User: A phenylalanine closes the last helix of the toxin CcdB from Burkholderiaceae, and several side chains of an 83-residue minibinder gather around it.

Target: MARFDLYKNPSSRSKAISPFLLDVQSDHLGNLISRVVIPLTRVTGNYTASKVAQDLSPIFEIEGEQFVLETPLLGAFRTGDLGPAIGTLKNDQERISAALDCLFGAF

Starting binder: SRRDREAVKEVLKNAAEEIRASSEDDDEEEFLLATYADLFLLFRSLGVDITPEELARDVGRADPNFSKKYLERLVEILKRKLQ

Co-folded model of the target and the binder:
Amino acid sequence: MARFDLYKNPSSRSKAISPFLLDVQSDHLGNLISRVVIPLTRVTGNYTASKVAQDLSPIFEIEGEQFVLETPLLGAFRTGDLGPAIGTLKNDQERISAALDCLFGAF
Amino acid sequence: SRRDREAVKEVLKNAAEEIRASSEDDDEEEFLLATYADLFLLFRSLGVDITPEELARDVGRADPNFSKKYLERLVEILKRKLQ
Repeated sequence: MARFDLYKNPSSRSKAISPFLLDVQSDHLGNLISRVVIPLTRVTGNYTASKVAQDLSPIFEIEGEQFVLETPLLGAFRTGDLGPAIGTLKNDQERISAALDCLFGAF
Repeated sequence: SRRDREAVKEVLKNAAEEIRASSEDDDEEEFLLATYADLFLLFRSLGVDITPEELARDVGRADPNFSKKYLERLVEILKRKLQ
């Protein structure tokens, strides 16, 4: 498992709303028992957001559908609860890193 | 900044709630300890100026069931990771 890998959300509490999780764990951290993740929530209807909201919570296409990265809902899951990686957003790492900077940045 | 610290508190609360809700592991507190340490390193990598003691204080507020013994162990772990 690597940073920016995608997983199906295993939580019965939230998977209907946020079917995917994005791994944002730093590769420098050696701890393998948990992963820091951000949920991806299915976009419905006509989504329009300010530039700041788009920087903080960018949208990605996964399996032909649009998902918003809910950066403020960053959390963690046990590594053993995550199934196999189903994809990766590594090619989008600059947008993801900017969202994380936005979450903790000074505005 | 105040925004950085509110985001830290919310992330800690989210992590605690998700892990405790799963209830699949008898070593839940050891798992939480490792998770909070990983989050500390993530926060610092993103430029959040938080000390081990400040993180432990925020954890104690976000996860009231995390014992003082475990909070003390967390501070020790975080100080070692900063060396």

How do they meet?

Reply: The binder's first two helices lie across that residue, Phe104, and reach the target's Leu74, Ser34 and Arg78. All structures and outcomes here are computed, not measured in an assay.

User: The first mutant has glutamine in place of Ser22, in the binder's first helix. What happens?

Reply: Ser22 only grazes target Arg78 and Asp81. The mutant comes out ahead in the prediction and becomes the incumbent, the design that substitutions build on and are compared with. Gln22 rests against target Phe77, probably thanks to its longer reach. Binder Asp27 gains a salt bridge to target Arg78, though contacts near the binder's N-terminus loosen.

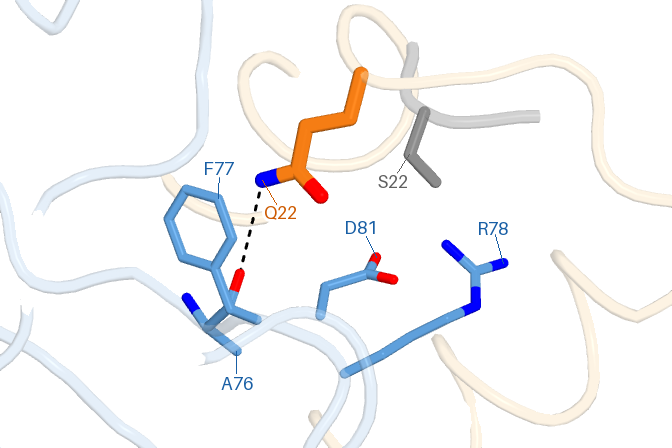
Glutamine in place of Ser22 near target Phe77 and Arg78, with the old side chain gray, the new one orange and target residues blue. Dashes in these pictures mark polar contacts in a single prediction; the discussion ignores those that don't recur across predictions.

User: What about tyrosine in place of Asp27?

Reply: This binder loop residue makes that bridge to Arg78. The mutant is level by the score, so the incumbent stays. Tyrosine finds no lasting partner, which suggests the bridge contributes little.

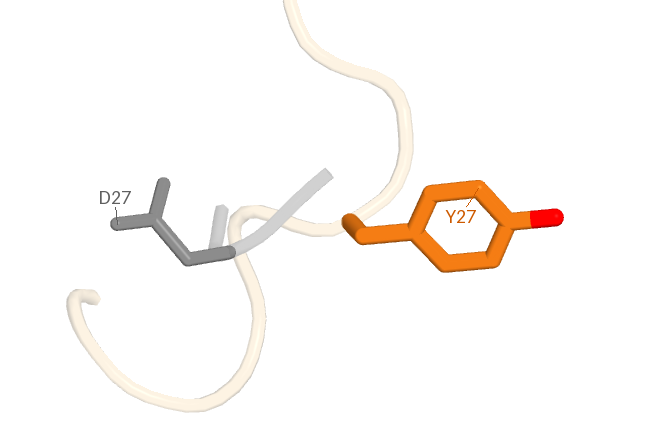
Tyrosine in place of Asp27, with the old binder overlaid on the new pose.

User: And valine in place of Gln22?

Reply: Gln22 leans on target Phe77. The mutant is predicted to bind worse and is dropped. Valine merely brushes target Arg13; like serine, it seems too short to reach the ring.

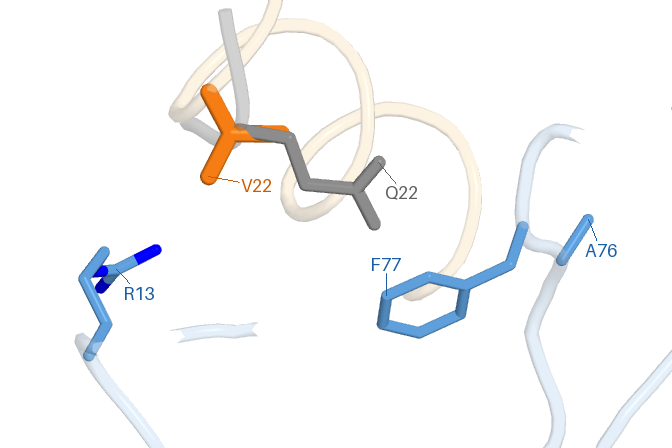
Valine in place of Gln22, with target Arg13, Ala76 and Phe77.

User: In the binder's second helix, how does glutamate in place of Ser45 fare?

Reply: Ser45 has no regular partner on the target. This mutant is superior by the score and takes over as incumbent. Glu45 forms a salt bridge with target Arg3, so the likely gain is a long acidic side chain reaching an unused positive charge. Binder Asp4 and Phe31 also pick up contacts with target Phe104 and Ile33, respectively.

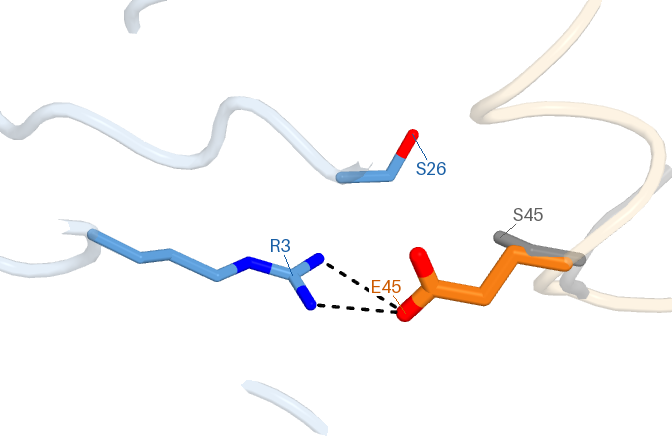
Glutamate in place of Ser45, with target Arg3 and Ser26.

User: What does isoleucine in place of Glu17 do?

Reply: Glu17, in the first helix, makes no persistent target contact in the incumbent. The prediction is essentially unchanged, and glutamate stays. Isoleucine does not engage the target either, which may be why the swap matters so little.

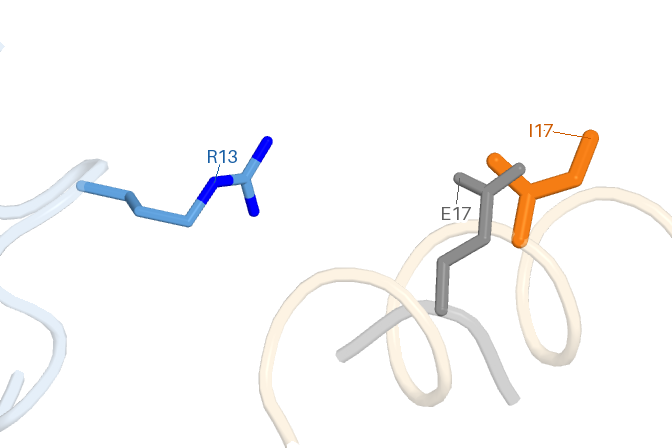
Isoleucine in place of Glu17, with target Arg13.

User: Suppose the first helix takes leucine in place of Asp4 and histidine in place of Ala15.

Reply: Asp4 lies against target Phe104, while Ala15 just skims target Gly75. The pair comes out far behind in the prediction and is discarded. Leu4 keeps the Phe104 contact, and His15 hydrogen-bonds to the backbone of target Ala76, but binder Asp38 loses its bond to target Gln25. The bulky histidine may shift the binder, although neither substitution can be blamed alone.

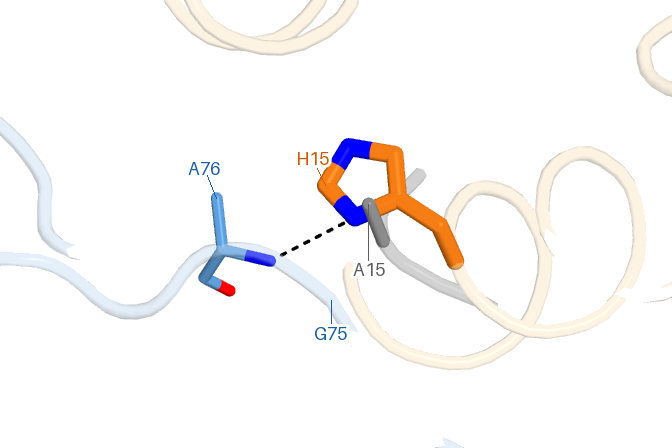
Histidine in place of Ala15, with target Gly75 and Ala76.

User: How about tyrosine in place of Phe31 with methionine in place of Ala34?

Reply: Both second-helix residues touch target Ile33, and Phe31 also meets target Arg78. This mutant is far inferior by the score, so neither is kept. Those contacts survive and Met34 adds target Asn31, yet binder Asp38 loses its hydrogen bond to target Ser34. Extra bulk may disturb that polar patch, but the two effects cannot be separated.

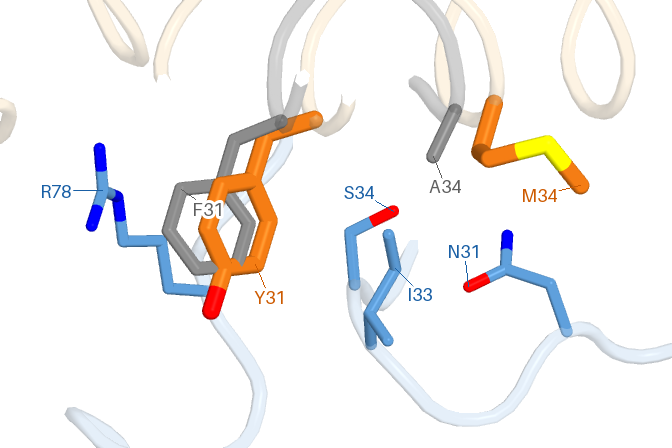
Tyrosine in place of Phe31 and methionine in place of Ala34, with target Asn31, Ile33, Ser34 and Arg78.

User: And phenylalanine in place of Leu41, plus glutamate in place of Val48?

Reply: Leu41, in the second helix, has no stable partner in the incumbent; Val48, in the following loop, sits against target Phe104. Predicted binding is worse, and the incumbent stands. Phe41 reaches target His28, and Glu48 still meets Phe104, while binder Asp4 loses touch with it. A charge beside that greasy ring could be costly, though Phe41 may share responsibility.

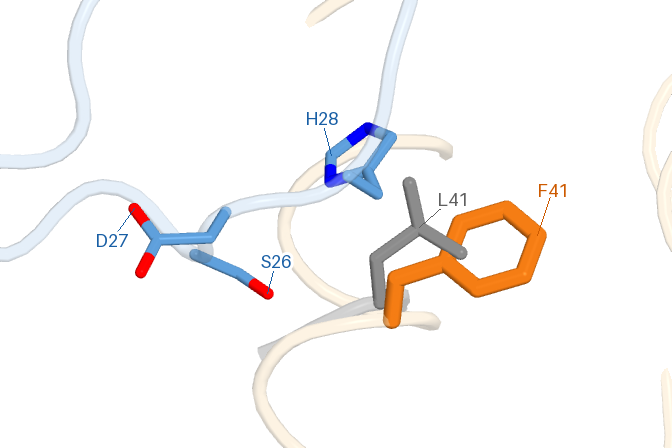
Phenylalanine in place of Leu41, with target Ser26, Asp27 and His28.

User: What follows from glutamate in place of Asp27 and serine in place of Leu42?

Reply: The binder's Asp27 now only brushes target Arg78, and Leu42, in the second helix, nestles against target Leu74. The mutant is predicted to bind far worse and is set aside. Glu27 has no steady partner, Ser42 scarcely reaches target Gln25 and Leu29, and binder Asp38 loses its bond to Gln25. Lost hydrophobic packing at position 42 is the likelier cause, since position 27 tolerates tyrosine, but the pair does not prove it.

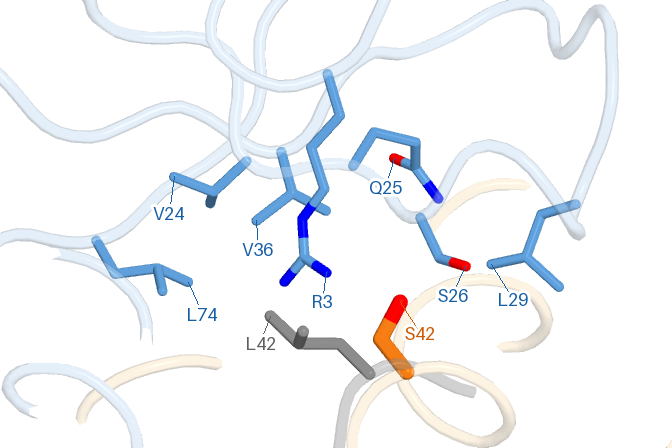
Serine in place of Leu42, with target Gln25, Leu29, Val36 and Leu74.

User: What about tyrosine in place of Asp38?

Reply: From the second helix, Asp38 hydrogen-bonds to target Gln25 and Ser34. The mutant comes out behind in the prediction, so aspartate remains. Tyrosine presses against target Gln25 and Leu32 without either bond, and packing apparently cannot replace a small carboxylate's fit among polar groups.

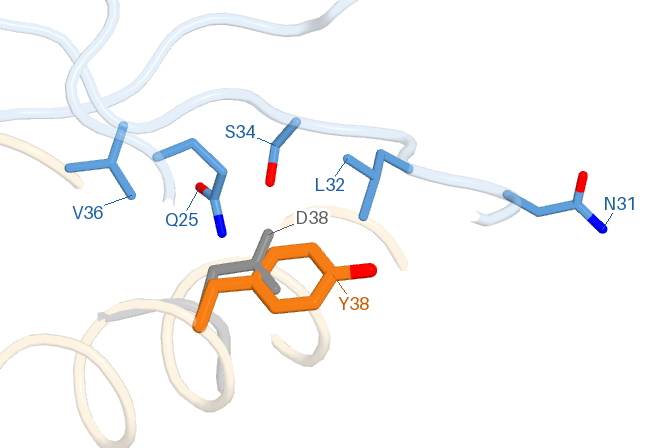
Tyrosine in place of Asp38, with target Gln25, Leu32 and Ser34.

User: One turn back along that helix, what does alanine in place of Thr35 do?

Reply: Thr35 hydrogen-bonds to target Ser34 and touches target Ala76. The mutant is predicted to bind better and becomes the incumbent. Alanine hardly reaches either residue, but binder Ile19 now meets Ala76 and binder Val11 meets target Leu103, while Phe31 leaves target Ile33. A smaller side chain may let the helices settle more favorably, outweighing the lost bond.

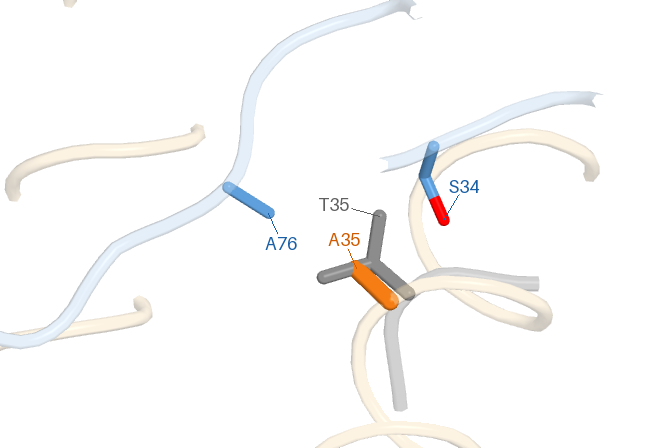
Alanine in place of Thr35, with target Ser34 and Ala76.

User: And leucine in place of Phe31?

Reply: The ring now lies among target Ser34, Ala76, Phe77 and Arg78. Leucine is inferior by the score and is not retained. It touches target Ile33 and Arg78, and binder Asp38 loses its bond to Ser34. A broad, flat ring probably covers these strands better than a branched chain.

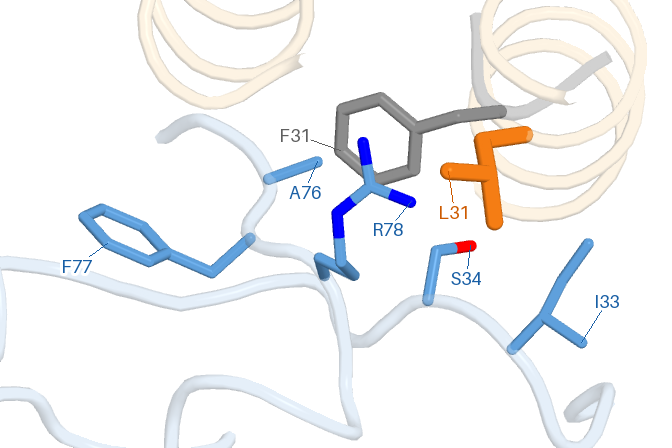
Leucine in place of Phe31, with target Ile33, Ser34, Ala76, Phe77 and Arg78.

User: Suppose the first helix takes glutamine in place of Asp4 and alanine in place of Ser23.

Reply: At this point Asp4 only skims target Phe104, as Ser23 does target Arg78. The pair comes out ahead in the prediction, giving a new incumbent. Gln4 lies against Phe104, Ala23 stays marginal, and binder Gln22 gains hydrogen bonds with target Ala76 and Arg78. A neutral side chain may suit the ring better, and alanine generally favors helices, but neither earns separate credit.

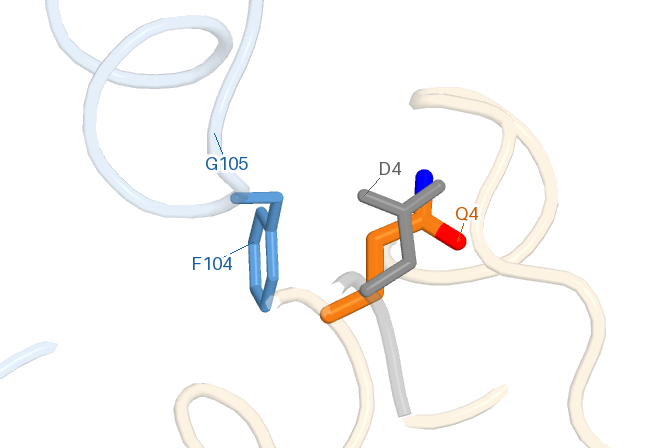
Glutamine in place of Asp4, with target Phe104 and Gly105.

User: How does phenylalanine in place of Asp38 fare?

Reply: Here Asp38 hydrogen-bonds to target Gln25, Asn31 and Ser34. Predicted binding is far worse, and the incumbent holds. Phe38 rests on target Gln25 and Leu29 with none of those bonds, and first-helix contacts rearrange, with Gln4 leaving target Phe104. As with tyrosine, a large ring seems to leave this polar patch unsatisfied.

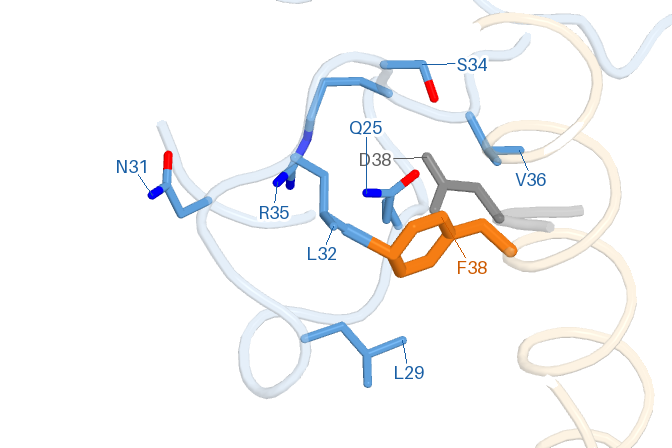
Phenylalanine in place of Asp38, with target Gln25, Leu29, Asn31 and Ser34.

User: What about threonine in place of Ala35?

Reply: Ala35 makes only glancing contact with target Ser34 and Ala76. The mutant is inferior by the score, so alanine stays. Threonine recovers its bond to Ser34 and its contact with Ala76, but binder Gln4 and Glu18 lose target Phe104 and Phe77, respectively. This supports the inference that bulk here costs fit elsewhere.

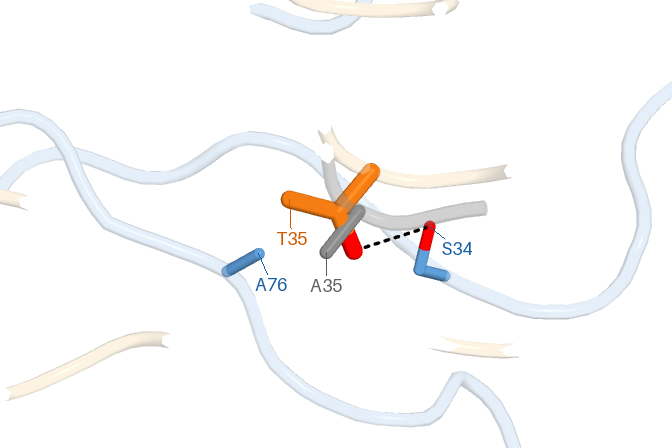
Threonine in place of Ala35, with target Ser34 and Ala76.

User: And asparagine in place of Phe31 with glutamine in place of Glu45?

Reply: Phe31 covers target Ser34, Phe77 and Arg78, while Glu45 pairs with target Arg3 and hydrogen-bonds to target Ser26. The mutant comes out far behind in the prediction and is dropped. It cannot be placed reliably on the target, so no new contacts explain the result. Removing both a ring and a charge plausibly costs too much, in unknown shares.

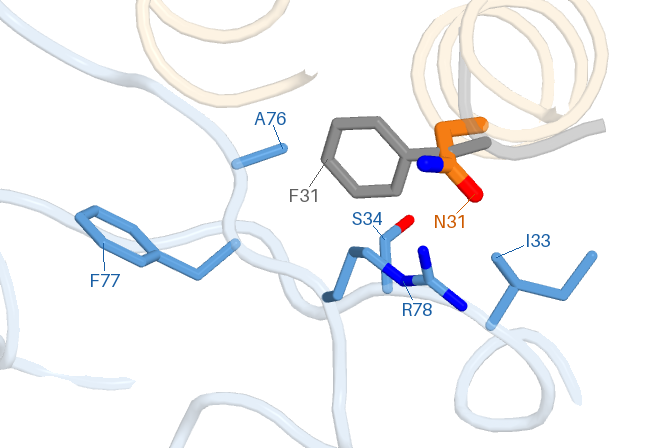
Asparagine in place of Phe31, with target Ser34, Phe77 and Arg78.

User: Which design is best overall?

Reply: The incumbent carrying Gln4, Gln22, Ala23, Ala35 and Glu45. It is predicted to bind far better than the starting binder, with a confidently modelled interface.

Final binder: SRRQREAVKEVLKNAAEEIRAQAEDDDEEEFLLAAYADLFLLFRELGVDITPEELARDVGRADPNFSKKYLERLVEILKRKLQ

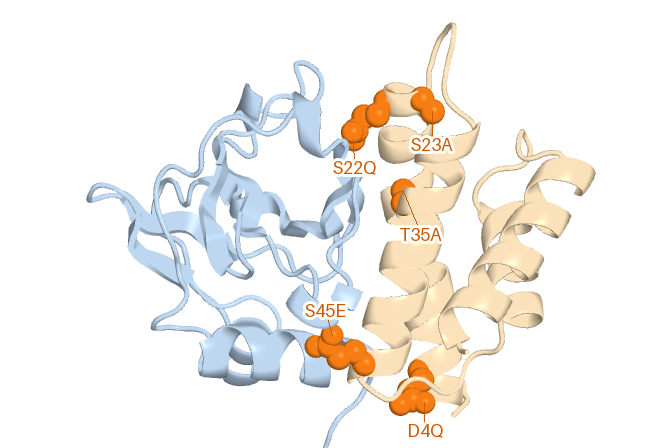
The final complex, with the target pale blue, the binder pale orange and side chains that differ from the start as orange spheres.

User: What does this target want from a binder?

Reply: The predictions favor hydrophobic cover for the target's Leu74, from binder Val11, Leu39 and Leu42, and for its Phe104, from binder Ala7, Val8, Phe43, Leu46 and Val48, with neutral Gln4 alongside. That picture rests on contacts and paired substitutions.

Single substitutions give firmer guidance. They favor aspartate at binder position 38 for target Gln25, Asn31 and Ser34, glutamate at 45 for target Arg3, glutamine at 22 to reach target Phe77, phenylalanine at 31 across the strands, and a small alanine at 35. Binder positions 17 and 27 each tolerate the one substitution made there alone.

The predictions discourage rings at 38, short side chains at 22, leucine at 31 and threonine at 35. Less certainly, they warn against bulk at 15 or 34, serine at 42 and a charge at 48. They favor preserving the hydrogen bonds of binder Asp38 and the fit of both helices over adding a local contact.